User: The target is the bacterial flavin-binding protein dodecin: MPTYTVTIVNEHFTQSGEQESSDNIEAWKSAISSAIAIGADQVSHGSPFFGAEVIVTQGKQQLGRYVVSVGATSLKD
The starting binder is an antibody Fv: VH: EVQLVQSGAEVKKPGASVKVSCKASGYTFTDYNMHWVRQAPGQGLEWIGYIDPEKGDMTYRRKFQGRVTMTADTSTSTVYMELSSLRSEDTAVYYCARALLARASRSPFDYWGQGTLVTVSS VL: DVQVTQSPSSLSASVGDRVTITCRSSQSLLDGDGKNLLSWYLHKPGKAPQLLIYEASTRASGVPDRFSGSGSGTDFTLTISSLQPEDFATYYCQQVLTIASTFGQGTKVEIK

Folding the sequences together gives this model.
Amino acid sequence: MPTYTVTIVNEHFTQSGEQESSDNIEAWKSAISSAIAIGADQVSHGSPFFGAEVIVTQGKQQLGRYVVSVGATSLKD
Amino acid sequence: EVQLVQSGAEVKKPGASVKVSCKASGYTFTDYNMHWVRQAPGQGLEWIGYIDPEKGDMTYRRKFQGRVTMTADTSTSTVYMELSSLRSEDTAVYYCARALLARASRSPFDYWGQGTLVTVSS
Amino acid sequence: DVQVTQSPSSLSASVGDRVTITCRSSQSLLDGDGKNLLSWYLHKPGKAPQLLIYEASTRASGVPDRFSGSGSGTDFTLTISSLQPEDFATYYCQQVLTIASTFGQGTKVEIK
Repeated sequence: MPTYTVTIVNEHFTQSGEQESSDNIEAWKSAISSAIAIGADQVSHGSPFFGAEVIVTQGKQQLGRYVVSVGATSLKD
Repeated sequence: EVQLVQSGAEVKKPGASVKVSCKASGYTFTDYNMHWVRQAPGQGLEWIGYIDPEKGDMTYRRKFQGRVTMTADTSTSTVYMELSSLRSEDTAVYYCARALLARASRSPFDYWGQGTLVTVSS
Repeated sequence: DVQVTQSPSSLSASVGDRVTITCRSSQSLLDGDGKNLLSWYLHKPGKAPQLLIYEASTRASGVPDRFSGSGSGTDFTLTISSLQPEDFATYYCQQVLTIASTFGQGTKVEIK
């Protein structure tokens, strides 16, 4: 299976790792799911908002970029 | 007994790279993230990042982007941190430190290596 | 990044004294589970740092009873109830609420 590099980055940190996926579509689904999971963890543990850029590469070629946002807002009274 | 044993001191020129190793023993290597922390002379502790030794994913402070690489070799229970494009400001003692909490992205560090002095001088 | 600031930067004390060190965070360290994600370390020259306290008040394994932590939200305190000769060191607080954690600048405790 092809190997992809997934990078998740915002103003505070960069997370980078490799994954094997059957094709580009599966690579994007997995990358986006990982970023959502990070955002869910951040938002559920104190932050009202998480945002990051998700970058997928294959070899040295960048295949594209996504922005992932996770937020929770209180509805008062 | 948990032990983290680091490679020996290094002297480097500006613009070079350094690769520091940290060999772990006494626990299940792949269950705990390994962090890197440095201390420059006369300064406090600075967190660099961590590696998940199971997946090989690395997470690091934005200021090190483009200069830091972390890897793990599960067959030898060893992590490596490589810092490139060295500057005199990178002179520090570099520590590896194990996360207290298994499988956690956010954790204090309960076991530390002995430290590796990296000196960058022209 | 979340900033943590210690006070004082240094102090001198005698064996047997009660010592307190404070750590103040630029934002609350109380997480969604109700835990205060603040840790304390002891660091002696030439040695590795040693974890003393985590989650603001939990003593790490093997840490003597004279070390205690307290506080919530943004304000935290490390207390040494009766200073011993081996306690002369630099102490650091660390926030671990965010993925990119940060340390305080350190407090040097010198024995008179």
Where is the site?

Advisor: It spans dodecin's strand and loop residues V9 to S16, helix residues I38 and D41 to H45, and loop residues G46, S47 and A72. Numbering is sequential along each chain, not by an antibody scheme. All structures and binding changes here are computed, not measured.

User: Heavy-chain D57 rests on target G17, while heavy-chain R106 salt-bridges target D41 and hydrogen-bonds to H45. Is predicted binding better or worse after D57->N/R106->Y?

Advisor: Neither, it should be similar, so the start remains the running best. N57 only grazes the target, while Y106 packs against and hydrogen-bonds to target D41, perhaps offsetting the lost arginine contacts.

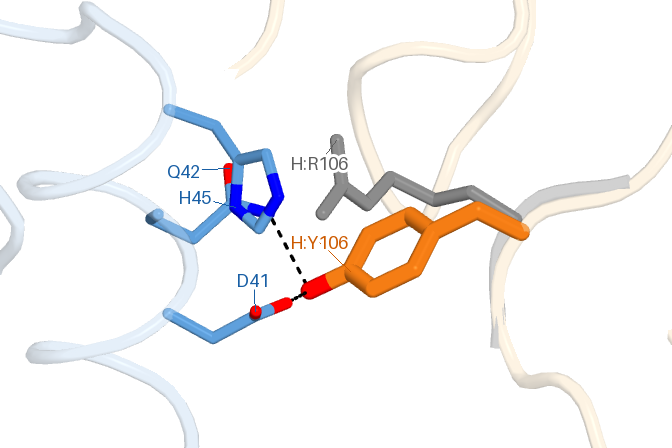
Heavy-chain R106->Y by target D41, Q42 and H45, with the old side chain gray, the new orange and target residues blue. Each close-up shows one of several predicted models, with close polar atoms joined by dashes; the discussion ignores those that don't recur across predictions.

User: Light-chain I99 sits against target F13 and Q42. What does light-chain I99->W do to predicted affinity, together with heavy-chain D57->S beside target G17?

Advisor: It reduces it, in the model. No reliable pose emerges, so contacts cannot explain the loss, though tryptophan may be too bulky here.

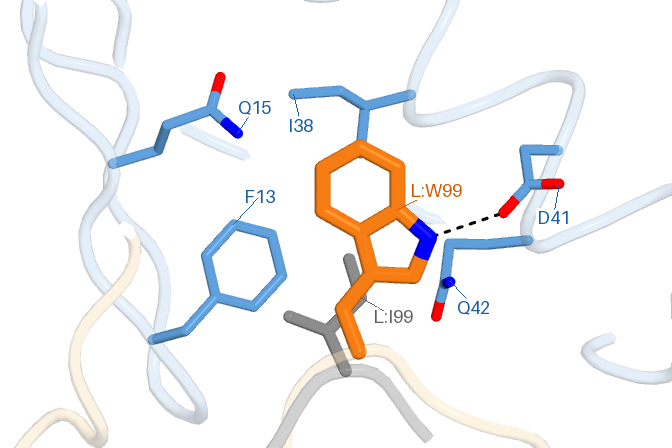
Light-chain I99->W among target F13, Q15, I38, D41 and Q42.

User: Heavy-chain T59 touches target F13 and hydrogen-bonds to Q15; light-chain D33 brushes target H45. Is binding enhanced by heavy-chain T59->H/light-chain D33->Q?

Advisor: No, it is predicted to be greatly diminished. The geometry is uncertain, but a histidine ring may not fit where the small threonine meets the strand.

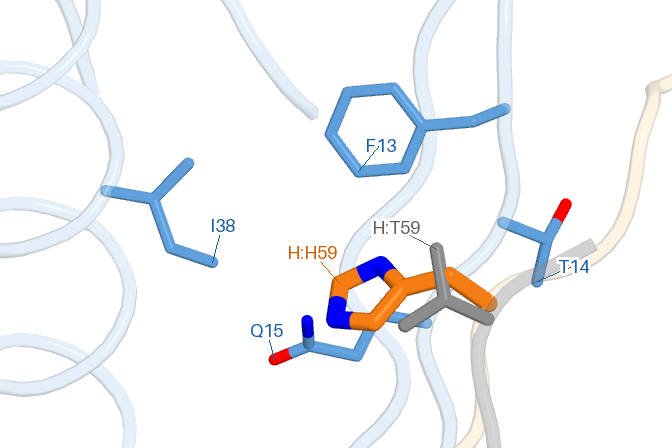
Heavy-chain T59->H, overlaid on the earlier pose, with target F13, T14, Q15 and I38.

User: If heavy-chain D57->G alone removes the side chain lying on target G17, is the complex more or less stable?

Advisor: About equally stable, by prediction. Glycine hardly reaches target S16 and G17, suggesting that the aspartate contributes little.

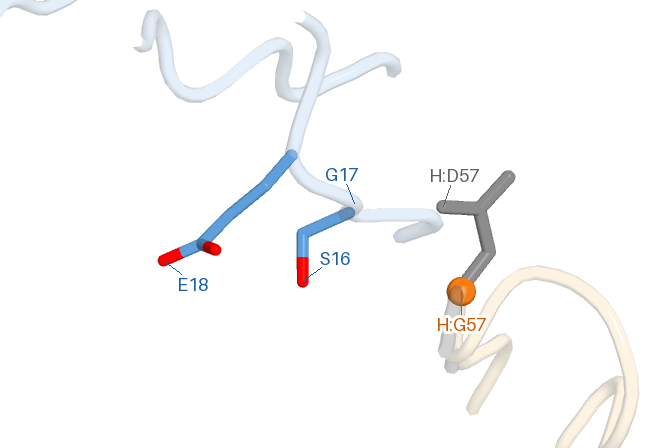
Heavy-chain D57->G beside target S16, G17 and E18.

User: Heavy-chain M58 shares a backbone hydrogen bond with target S16, and its neighbour T59 covers target F13 and Q15. Is the interaction likely to be reinforced by M58->N/T59->S?

Advisor: No, it is expected to be badly undermined, with no dependable pose. Serine keeps threonine's hydroxyl but lacks its methyl, which may matter for packing, although N58 could also be responsible.

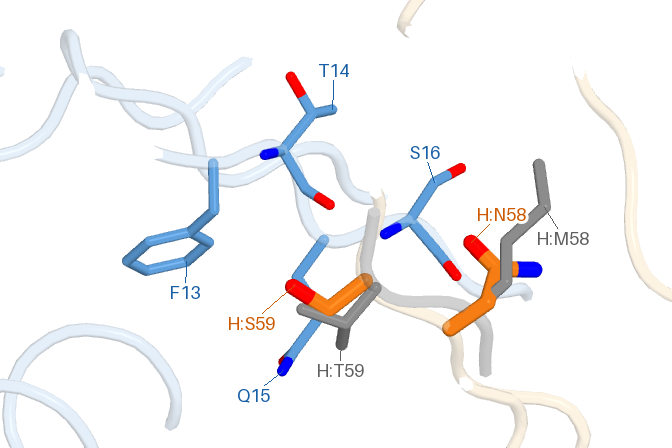
Heavy-chain M58->N/T59->S, overlaid on the earlier pose, with target F13 to S16.

User: Light-chain G32 skims target S44 and H45, and heavy-chain M58 pairs with target S16. Assess whether heavy-chain M58->E/light-chain G32->S damages binding.

Advisor: It doesn't; predicted binding holds steady. E58 keeps the bond to S16, plausibly because it needs only backbone atoms. S32 adds a hydrogen bond to the S44 backbone, without evident net benefit.

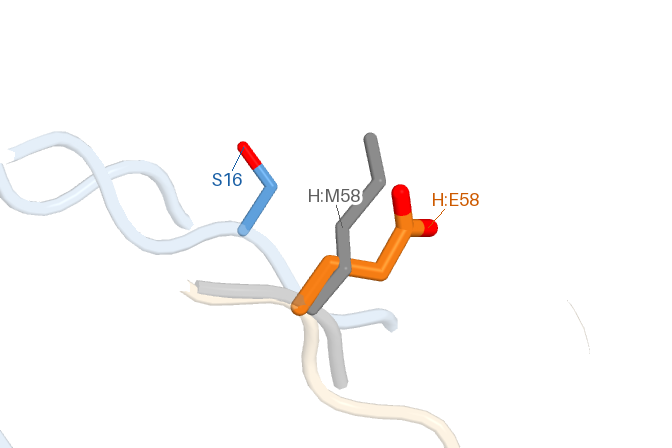
Heavy-chain M58->E beside target S16.

User: Heavy-chain T59 and light-chain I99 both lean on target F13. Is binding better or worse after T59->L/I99->K?

Advisor: Far worse, the model predicts, and it cannot place the binder with confidence. Leucine lacks the hydroxyl for bonding to target Q15, and lysine brings charge to a hydrophobic contact; either could be costly.

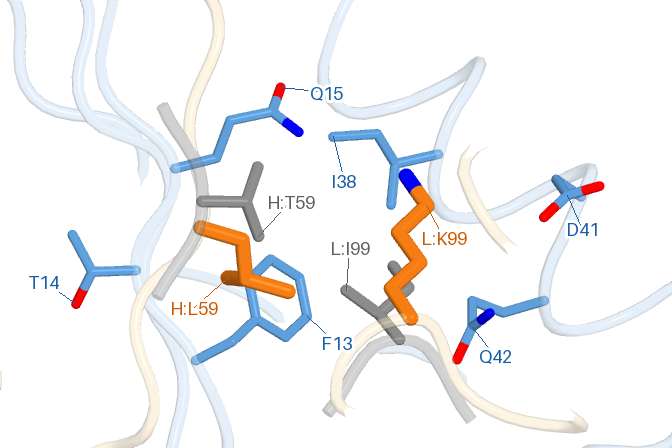
Heavy-chain T59->L/light-chain I99->K, overlaid on the earlier pose, near target F13, Q15, I38 and Q42.

User: Light-chain L97 scarcely meets target H45, while heavy-chain M58 bonds to target S16. What does heavy-chain M58->L/light-chain L97->Q do to affinity?

Advisor: It raises predicted affinity, and this design becomes the running best. L58 retains the backbone pairing, and Q97 hydrogen-bonds to the H45 backbone, which a leucine side chain cannot do. That bond is a plausible cause, but neither substitution is tested alone.

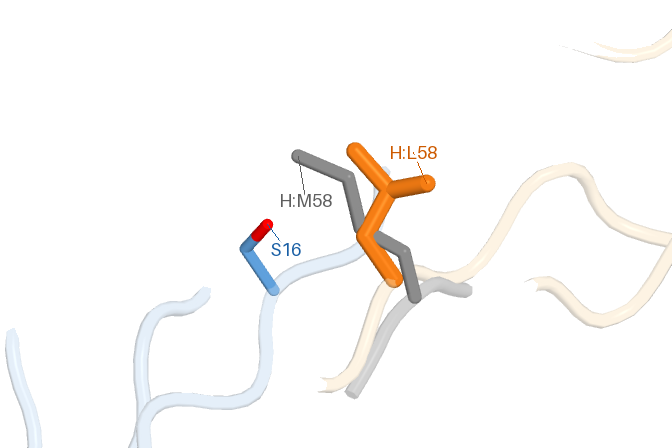
Heavy-chain M58->L beside target S16.

User: Light-chain L30 lightly touches target H45 and G46, and light-chain I99 contacts target F13 and Q42. Is binding enhanced by L30->P/I99->R?

Advisor: No, computed binding is sharply diminished. Without a trustworthy pose, the reasons are guesses: arginine may suit F13 poorly, or proline may distort the binder's loop.

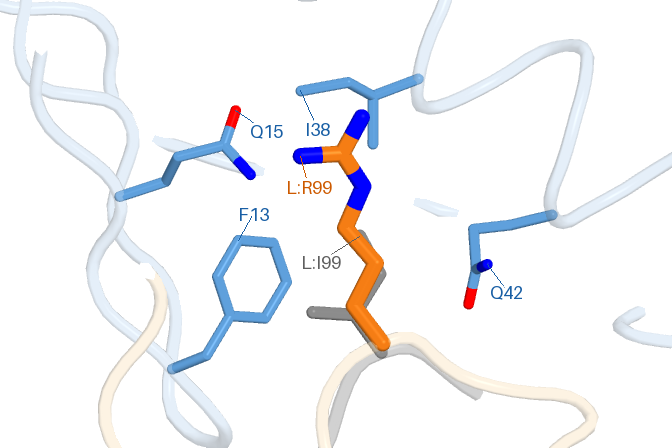
Light-chain I99->R, overlaid on the earlier pose, with target F13, Q15, I38 and Q42.

User: Light-chain D31 lies against target H45. With light-chain D31->T/I99->L, which also alters that F13 and Q42 contact, is the complex more or less stable?

Advisor: Less stable, by prediction. T31 still meets H45, while L99 keeps F13 but loses Q42. Isoleucine's branching may fit better, though losing the charge of D31 could also count.

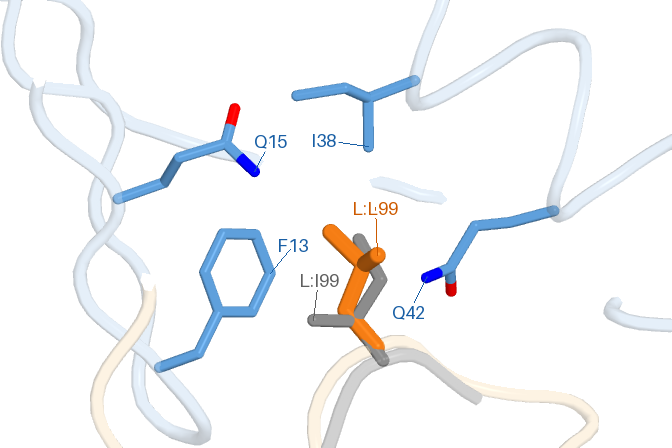
Light-chain I99->L among target F13, Q15, I38 and Q42.

User: In the running best, heavy-chain D57 only grazes target S16, G17 and E18. Is the interaction likely to be reinforced by D57->I?

Advisor: Yes, the model has it reinforced, and I57 joins the running best. It packs against target Q15, so a branched hydrophobic side chain seems to use strand surface that aspartate misses.

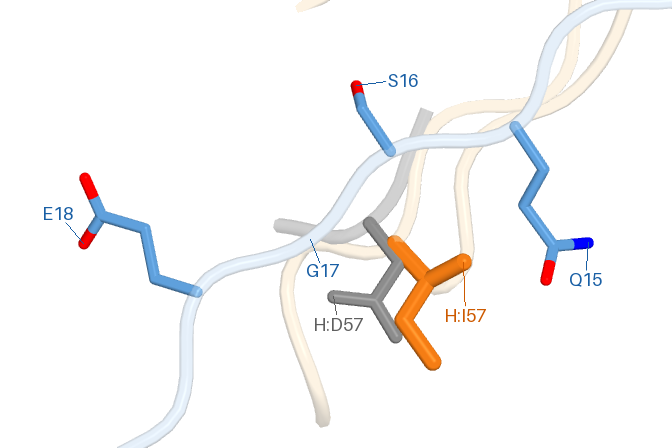
Heavy-chain D57->I beside target Q15 to E18.

User: Heavy-chain I57 now rests on target Q15, and heavy-chain L58 pairs with target S16. Assess whether I57->L/L58->N damages binding.

Advisor: It does; predicted binding suffers. Both contacts persist, so they don't explain the drop. Isoleucine followed by leucine may simply hold a strand shape better.

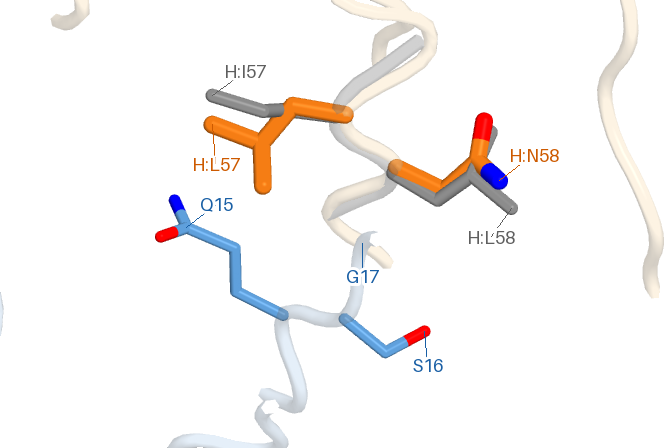
Heavy-chain I57->L/L58->N beside target Q15, S16 and G17.

User: Light-chain Q97 lies on target H45 and bonds to its backbone. Is binding better or worse after light-chain Q97->Y, with heavy-chain L58->M opposite target S16?

Advisor: Worse, according to the prediction. M58 keeps the backbone bond, and Y97 keeps the H45 contacts while adding a hydrogen bond to the target's G46 backbone. The contacts offer no clear reason for the loss.

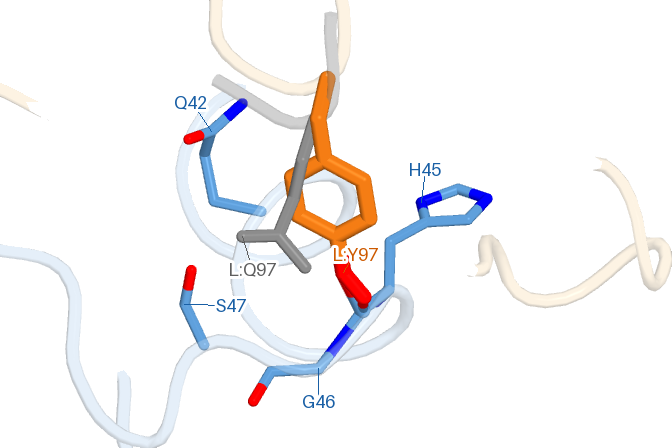
Light-chain Q97->Y with target Q42, H45, G46 and S47.

User: Light-chain T98 brushes target Q42 and S47, next to where Q97 holds target H45. What does light-chain Q97->Y/T98->S do to affinity?

Advisor: It reduces modelled affinity. Y97 again bonds to the target backbone at H45 and G46, and S98 just reaches Q42. Tyrosine is common to both designs, which casts suspicion on it despite the extra bond.

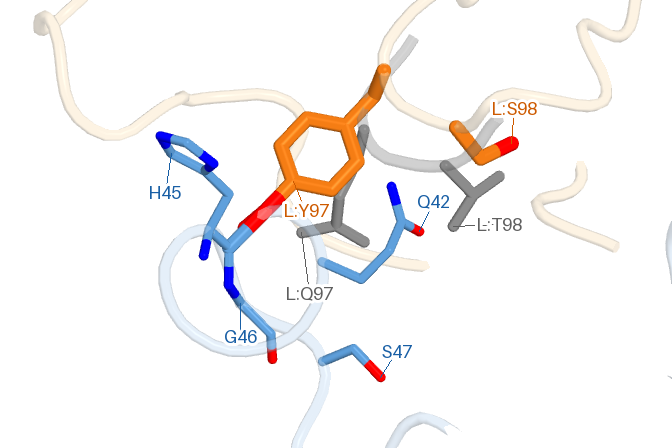
Light-chain Q97->Y/T98->S with target Q42, H45, G46 and S47.

User: Heavy-chain K55 has no lasting target contact, whereas light-chain Q97 engages target H45. Is binding enhanced by K55->R/Q97->W?

Advisor: No, it is predicted to be diminished. R55 makes no lasting contact either. W97 keeps the backbone bond but packs against target G46 and S47 instead of H45, so a large ring may sit less well here than slender glutamine.

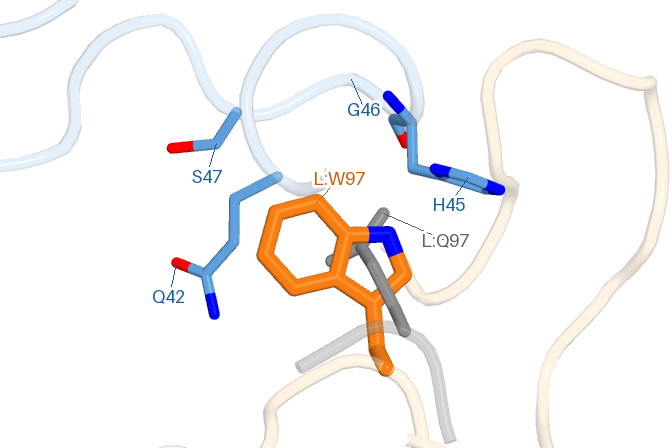
Light-chain Q97->W with target Q42, H45, G46 and S47.

User: Heavy-chain L58 meets target S16 through its backbone. With L58->Y, is the complex more or less stable?

Advisor: About equally stable in the model, so L58 stays. Tyrosine keeps the bond and adds packing against S16, which suggests that extra bulk here buys little.

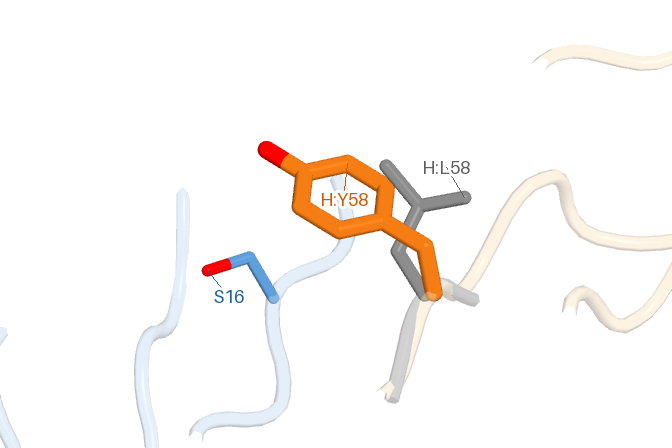
Heavy-chain L58->Y beside target S16.

User: Heavy-chain R106 engages target D41 and H45, and light-chain G32 now shares a backbone hydrogen bond with target S44. Is the interaction likely to be reinforced by R106->Y/G32->W?

Advisor: Yes, it is predicted to be greatly reinforced, making this the running best. Y106 trades the salt bridge for packing against target D41, Q42 and H45 and a hydrogen bond to the Q42 backbone. W32 keeps the S44 bond and covers target V43, S44 and A72. Light-chain Q97 and T98 also gain contacts with target Q42.

The rings probably enclose the helix end more fully. Y106 makes little difference in the earlier design with heavy-chain N57, hinting that W32 or the pairing matters, but neither is isolated.

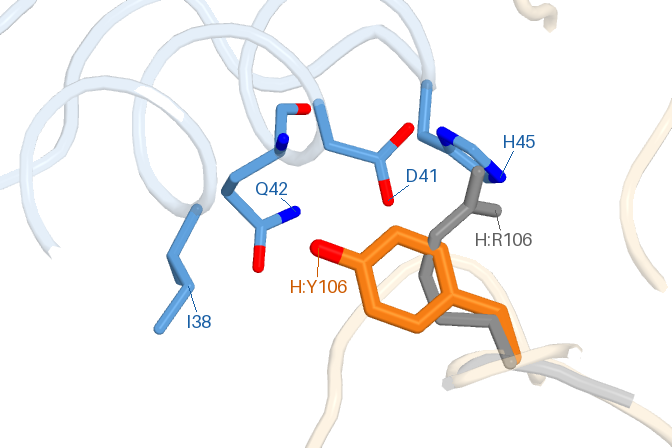
Heavy-chain R106->Y with target I38, D41, Q42 and H45.

User: Which design is best overall?

Advisor: The one carrying heavy-chain D57->I/M58->L/R106->Y and light-chain G32->W/L97->Q, which is predicted to bind far better than the start: VH: EVQLVQSGAEVKKPGASVKVSCKASGYTFTDYNMHWVRQAPGQGLEWIGYIDPEKGILTYRRKFQGRVTMTADTSTSTVYMELSSLRSEDTAVYYCARALLARASYSPFDYWGQGTLVTVSS VL: DVQVTQSPSSLSASVGDRVTITCRSSQSLLDWDGKNLLSWYLHKPGKAPQLLIYEASTRASGVPDRFSGSGSGTDFTLTISSLQPEDFATYYCQQVQTIASTFGQGTKVEIK

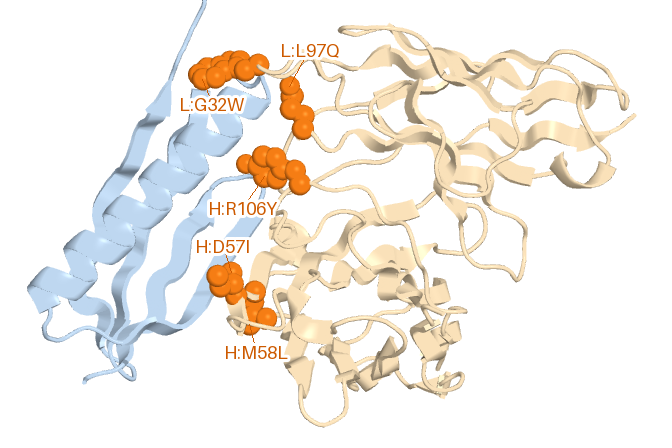
The final complex, with the target pale blue, the binder pale orange and substituted side chains as orange spheres.

User: What does this target want from a binder?

Advisor: Along the target's strand, the predictions favor backbone pairing, from heavy-chain L58 to target S16 and heavy-chain Y60 to target T14, with heavy-chain R62 holding target V9 to H12. They favor isoleucine at heavy-chain 57 against target Q15, and small, branched heavy-chain T59 and light-chain I99 against target F13. Heavy-chain 58 accepts varied side chains, though both designs with asparagine there fare worse.

At the helix end, they favor glutamine at light-chain 97 for the target's H45 backbone, and the aromatic pair of heavy-chain Y106 and light-chain W32 over target D41 to H45 and A72.

They argue against aromatic rings at light-chain 97 and against replacing heavy-chain T59 or light-chain I99, even conservatively, although each of those warnings rests on paired substitutions.